# Mutational analysis of a minibinder against a Tatumella UPF0102 protein

The starting design was a 63-residue minibinder that laid two helices against the UPF0102 protein NCTC11468_03235 from Tatumella, covering a target helix and reaching the neighbouring strands.

Target sequence: MESVFSGTDRSGTTDRTLIGKGYEWRARHFLQQAGLQWVASNVRYPYGEIDLIMRDICGWVFVEVRFRKNDRFGGALASITRDKKRRLLRAAAAWLAARQQSFATDCCRFDIIAVTGNDVQWIQNAFDTEM

Starting design: QEIFNLDDEKEFDILFRLFMILEDLEKNHENKPIAKRLKKKIMKIQEELDKRQQERFEREQRQ

Backbone model:
Amino acid sequence: MESVFSGTDRSGTTDRTLIGKGYEWRARHFLQQAGLQWVASNVRYPYGEIDLIMRDICGWVFVEVRFRKNDRFGGALASITRDKKRRLLRAAAAWLAARQQSFATDCCRFDIIAVTGNDVQWIQNAFDTEM
Amino acid sequence: QEIFNLDDEKEFDILFRLFMILEDLEKNHENKPIAKRLKKKIMKIQEELDKRQQERFEREQRQ
């Protein structure tokens, strides 16, 4: 389970940070090839973090990147815990507020990119802002 | 779609190849000095790509 290092990390030079960065770049590249525009990466707050922020025609897309070297475990890599969802929602709200925006005033969605080996799974609108 | 151009795509391809090489280098502890230098180069390329894409995004938001 590598959820603690899902493409984000403390500011530093740890080797684990770089491995997660490789999978994050795959997710970002995949999304850009699909037509989304990259806005920011690794946005961190004490209460949450965002792996990728992208822009679609419809609005902001906040992305959680999950990865596993192989799918031997076969788990629900594309699912997200309630705590992780809450942290992502808090970080997204703060990011929007700094831009004088909110979930109520601007179109937003939350996507998950799950990378397992060579496979990329894109779950659009993986959850809403309730909670 | 002018936001993602051919130069960006080439740099993404280079980054993917470099990450693959780095991952292989780190399997052998004797490659630590080379791996450290490669990490630094990868980070510089990432920073330059990020800066270019961010400037492009901000410019288009003002237009």

In the binder's first helix, F12, L15, F16, F19 and L22 formed a hydrophobic stripe along the target helix, from L18 to Q32. The second helix placed Q46 and L49 against target W25, engaged target R28 through D50 and Q53, and rested F57 on the strands.

Each variant was made from the working design, the best one so far, and replaced it only if superior. All effects on binding are computational estimates, as are the structures, and would have to be confirmed by experiment.

## 1. F19M, E23Q and K39Q

Binder F19 lay against target L18, K21, G22 and W25, while E23 grazed target K69 and K39 formed a salt bridge with target D15. Together, F19M, E23Q and K39Q were predicted to be damaging. The complex could not be modelled reliably, and the loss of the ring could not be separated from the loss of the charges.

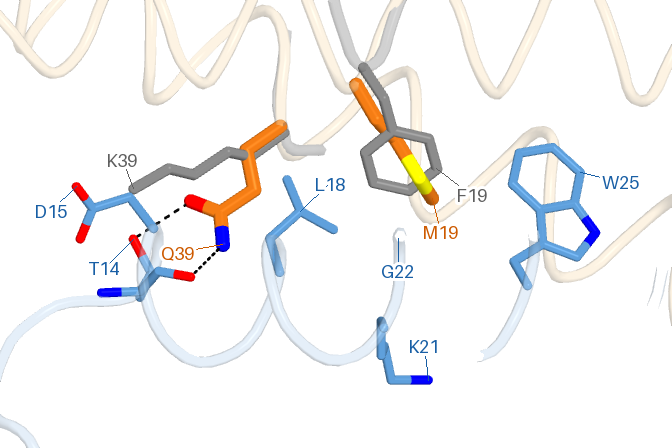
F19M and K39Q near target D15, L18, K21, G22 and W25, with old side chains in gray, new ones in orange and target residues in blue. In every panel, a dashed line is a polar contact in that particular model; some don't hold up in repeat predictions, and the text doesn't count them.

## 2. F19Y

F19Y added a hydroxyl to the first-helix ring that covered target L18, K21, G22 and W25. The predicted effect was strongly positive, and the variant became the working design. Y19 kept these neighbours, while binder F16, M20 and E23 gained contacts with target Y23, I19 and L18, respectively. Glycine leaves room on a helix surface for a flat ring, and tyrosine may have preserved that fit over G22 while seating the nearby residues better.

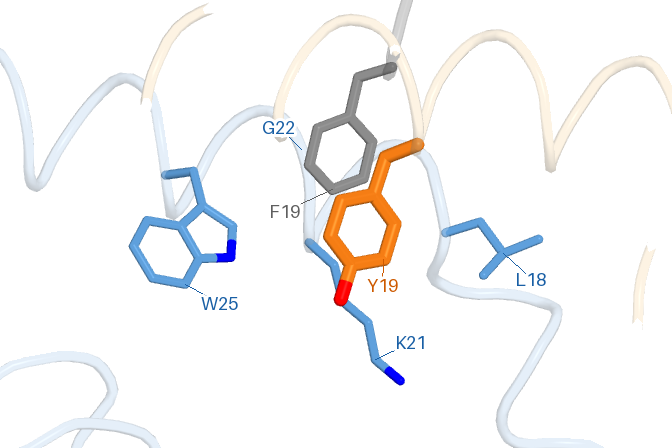
F19Y beside target L18, K21, G22 and W25.

## 3. F12S, F57Y and Q61A

Binder F12 sat among target W25, R28, H29 and Q32, and F57 against target Q37, V39, R55 and W60, whereas Q61 had no consistent partner. The combination of F12S, F57Y and Q61A was far inferior by the score and yielded no dependable pose. Either aromatic site could have been disturbed, so this variant did not identify the cause.

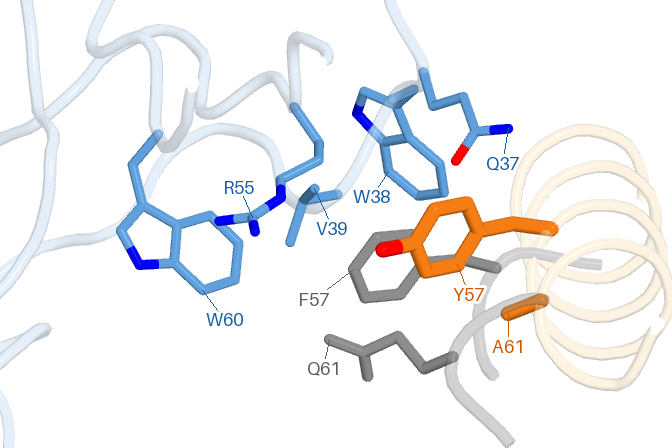
F57Y and Q61A with target Q37, W38, V39, R55 and W60.

## 4. E26Y

E26Y put an aromatic ring in place of a first-helix glutamate that touched target L18. It was predicted to be severely damaging. The binder could no longer be placed with confidence, perhaps because this edge of the interface did not accommodate a bulky, rigid side chain.

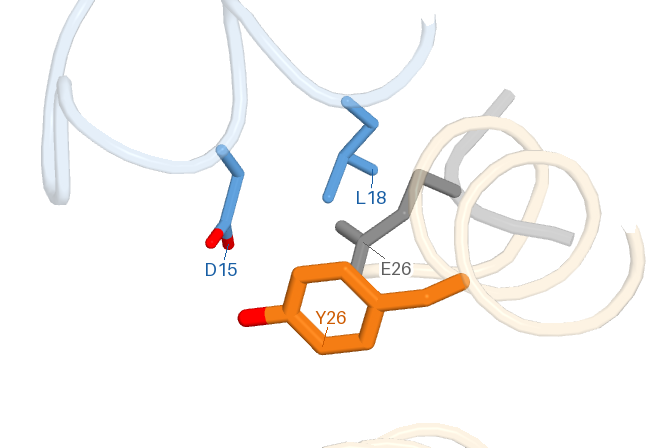
E26Y, laid onto the earlier design's pose, near target D15 and L18.

## 5. D50H

In the second helix, D50 formed a salt bridge with target R28 and leaned on target W38. The predicted effect of D50H was strongly negative, and no trustworthy pose emerged. Histidine is larger and mostly neutral, so it probably matched neither the charge nor the geometry of the site.

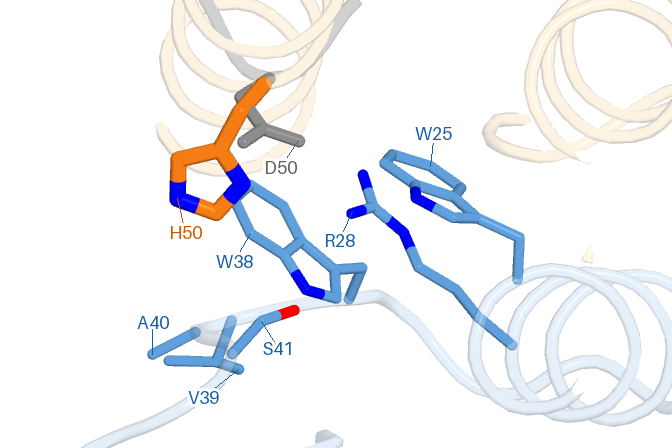
D50H, superimposed on the earlier design's pose, with target W25, R28 and W38 among the residues drawn.

## 6. L49Y

L49Y enlarged a second-helix side chain that rested on target W25. The variant was inferior by the score. Y49 kept W25 and reached target R28, but the binder shifted: K39 gained target L18, while E9, F12 and F16 lost packing against target H29, R28 and G22, respectively. The new contacts apparently did not repay the disturbance to the first helix.

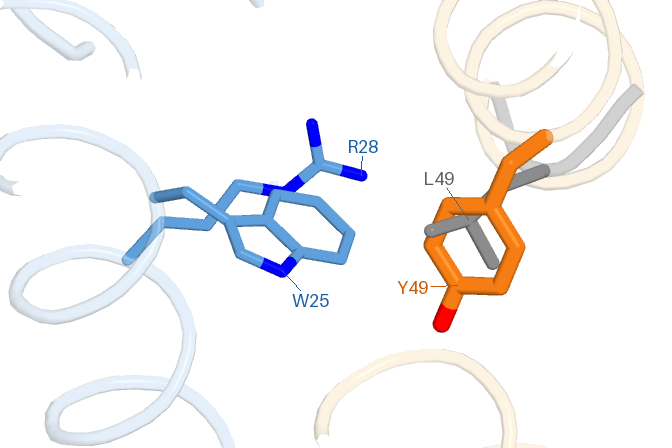
L49Y next to target W25 and R28.

## 7. Q46I

Binder Q46, in the second helix, both touched and hydrogen-bonded to target W25. Q46I was predicted to be highly damaging, leaving the binding mode uncertain. Isoleucine has no polar group and branches close to the backbone, so either the missing hydrogen bond or the altered shape could have been responsible.

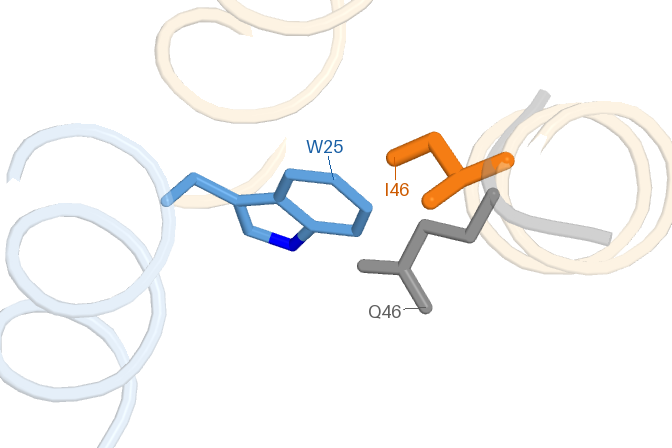
Q46I, laid onto the earlier design's pose, beside target W25.

## 8. E23M

E23M made a first-helix position hydrophobic where it met target L18 and I19. By the score, the result was far inferior. M23 only brushed I19, binder M20 lost that residue, and F16 lost target G22 and Y23. Although the neighbours were nonpolar, methionine seemed to unsettle packing that had in part arrived with F19Y.

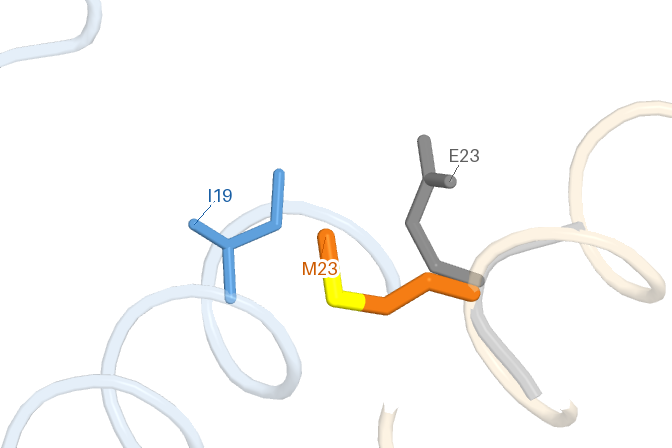
E23M near target I19, with the old binder laid onto the new pose.

## 9. D8E

D8E lengthened an acidic residue early in the first helix that had no lasting contact with the target. The mutation was predicted to be advantageous and was carried forward. E8 likewise found no steady partner, so the contacts did not explain the gain. Glutamate's greater helix propensity is one possible reason.

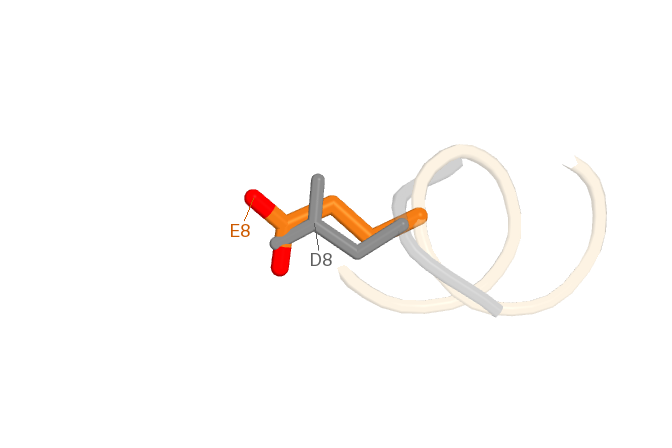
D8E, with no target residue close enough to be drawn.

## 10. F16L, E26Q and E47D

Binder F16 covered target G22, Y23 and R26; E26 touched target L18 near the similarly charged D15; and E47 made no regular contact. F16L, E26Q and E47D together had a strongly negative predicted effect, with no reliable model of the complex. Loss of the F16 ring was a plausible cause, although it was not tested alone.

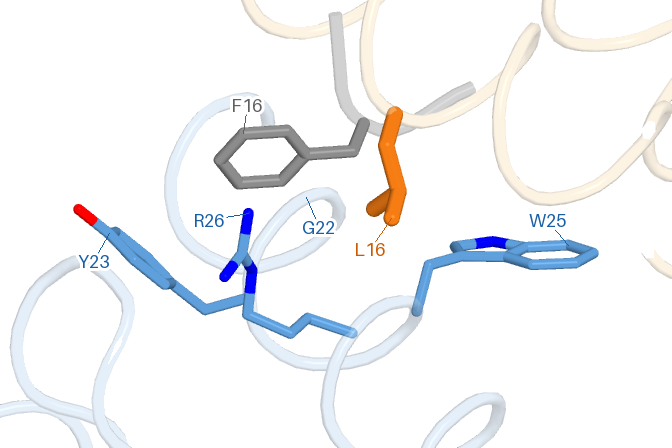
F16L with target G22, Y23, W25 and R26.

## 11. F12S

On its own, F12S removed the ring lodged among target W25, R28, H29 and Q32. It was predicted to be very damaging. S12 retained only W25, touching it and forming a backbone hydrogen bond. As the binder moved, E9 lost its hydrogen bond to target H29, and F16 traded target G22 and Y23 for W25. This suggested that the large ring held the first helix in register.

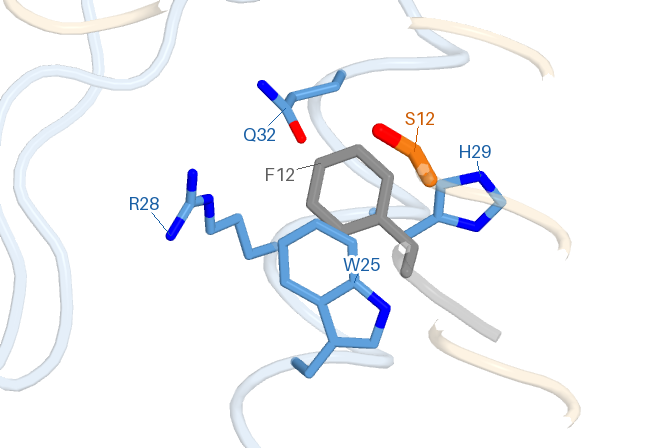
F12S among target W25, R28, H29 and Q32.

## 12. L49N

L49N replaced the leucine lying on target W25 with a small amide. The predicted effect was negative. N49 still touched W25 and hydrogen-bonded to target R28, but the pose changed and binder F12 slipped away from target R28 and Q32. Both replacements at position 49 thus engaged R28 at the expense of F12, suggesting that leucine suited the site by leaving that arrangement undisturbed.

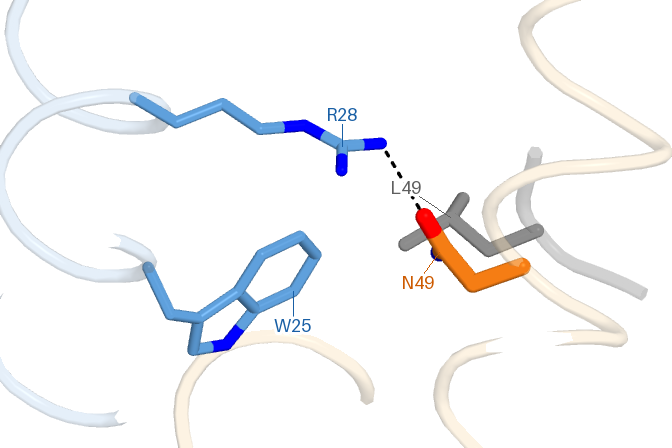
L49N next to target W25 and R28.

## 13. Q53T

From the second helix, Q53 hydrogen-bonded to target R28 and Q32 and lay against W38. Q53T was far inferior by the score. T53 kept the W38 contact but neither hydrogen bond, and binder F57 lost target R55. Threonine was probably too short to span the polar partners.

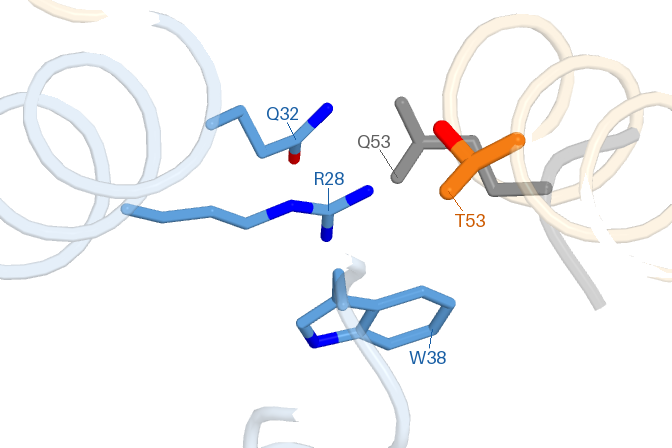
Q53T with target R28, Q32 and W38.

## 14. E9N, L15V and K27R

In the first helix, E9 hydrogen-bonded to target H29 and Q33, L15 touched target W25, and K27 had no stable partner. Combining E9N, L15V and K27R gave a variant that was superior by the score and became the working design. N9 kept the H29 bond, V15 stayed on W25, and R27 approached the like charge of target K69.

In the shifted pose, binder F12 gained a backbone hydrogen bond to W25 and E23 a salt bridge to K69. These may have outweighed the loss of Y19's contact and Q46's hydrogen bond with W25, and of M20's contact with target I19. No single mutation could be credited.

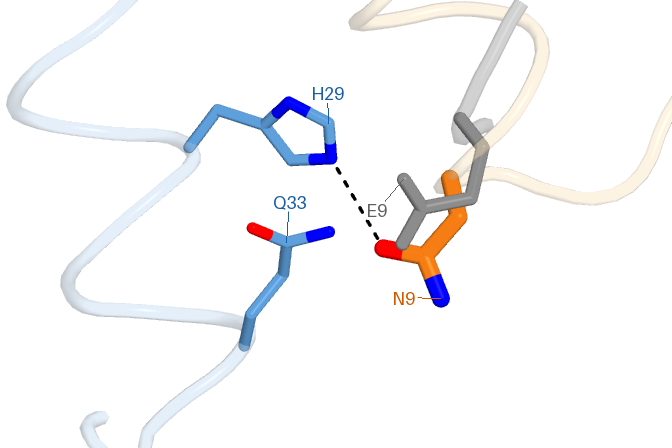
E9N near target H29 and Q33.

## 15. F12S, E26V and D50E

Binder F12 still occupied its site among target W25, R28, H29 and Q32, E26 only skimmed target L18, and D50 paired with target R28 beside W38. Jointly, F12S, E26V and D50E were predicted to be severely damaging. No convincing pose was found. Given its earlier effect, F12S may have been sufficient, and the part played by E26V was unresolved.

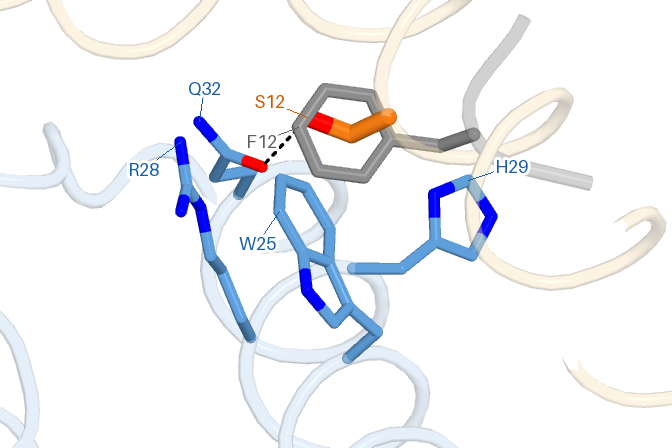
F12S, from the combined variant, with target W25, R28, H29 and Q32.

## 16. F12S

F12S was then made alone in the updated working design, where F12 added a backbone hydrogen bond with target W25 to its ring contacts. The predicted effect was again strongly negative. Serine kept that bond, formed another with W25 and touched target H29, but the binder shifted, breaking the links from E23 to target K69 and from Q53 to target R28. Extra hydrogen bonding appeared to be a poor substitute for the buried ring.

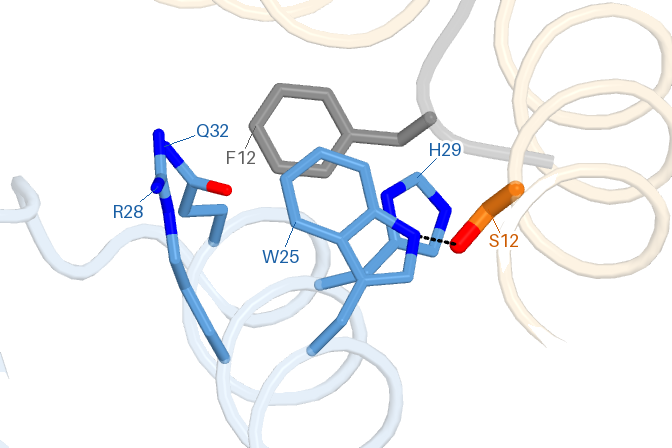
F12S beside target W25, R28, H29 and Q32.

## 17. D50E

D50E added a methylene group to the acid that paired with target R28 and touched W38. The variant was far inferior by the score. E50 preserved both interactions, yet binder F57 lost target V39 and R55. The longer side chain may have eased the second helix away from the strands, implying that length mattered here as well as charge.

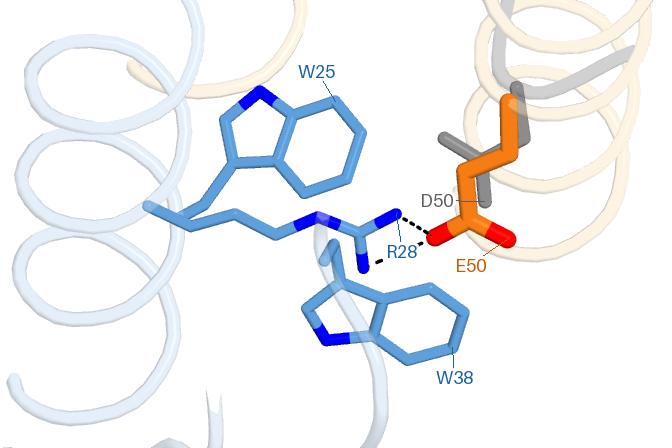
D50E with target W25, R28 and W38, the old binder laid onto the new pose.

## 18. E23A

E23A truncated the glutamate that touched target I19 and formed a salt bridge with target K69. It was predicted to be damaging. A23 contacted target L18 and I19, and binder M20 regained I19, but the salt bridge was gone. Its loss probably contributed, although E23M had fared badly before that bridge formed, so glutamate may also have suited this site through its shape and polarity.

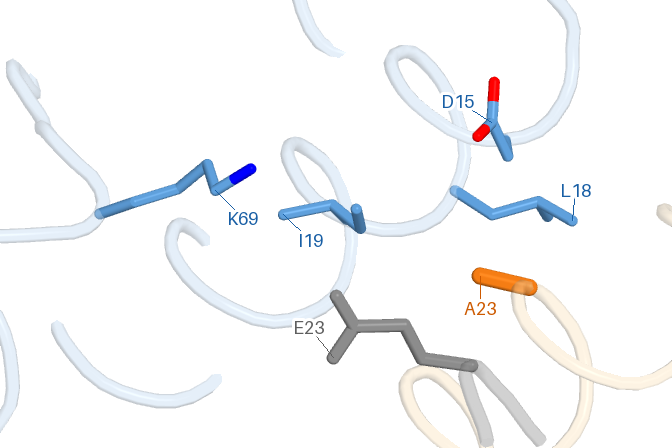
E23A near target D15, L18, I19 and K69.

## The final design and the preferences of the target

The best design overall was variant 14, which carried D8E, E9N, L15V, F19Y and K27R. It was far superior to the starting design by the score, and its interface was modelled with confidence.

Final design: QEIFNLDENKEFDIVFRLYMILEDLERNHENKPIAKRLKKKIMKIQEELDKRQQERFEREQRQ

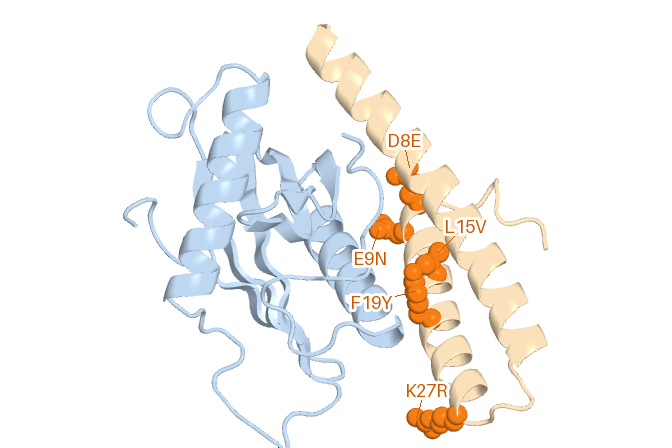
The final complex, with the target in pale blue, the binder in pale orange and side chains that differ from the start as orange spheres.

The predictions favored an aromatic ridge along the target helix: binder F12 among target W25, R28, H29 and Q32, F16 over G22, Y23 and R26, and Y19 over K21 and G22. Single mutations supported phenylalanine over serine at position 12 and tyrosine over phenylalanine at 19. The roles of F16, and of F57 on the strands, were inferred from contacts and combined variants.

Around target W25, the favored design had a modest aliphatic residue at binder position 15, glutamine at 46 and leucine at 49. Target R28 was best served by a short acid at binder position 50 and a glutamine at 53 long enough to reach target Q32 as well. At the periphery, glutamate was preferred at binder position 23, near target I19 and K69, and at position 8, outside the contact surface.

The predictions argued against shrinking binder F12 or Q53, enlarging D50, placing tyrosine at 26 or 49, and making 23 or 46 nonpolar. A new local contact generally brought no predicted benefit when it came with displacement of the aromatic residues that carried the interface.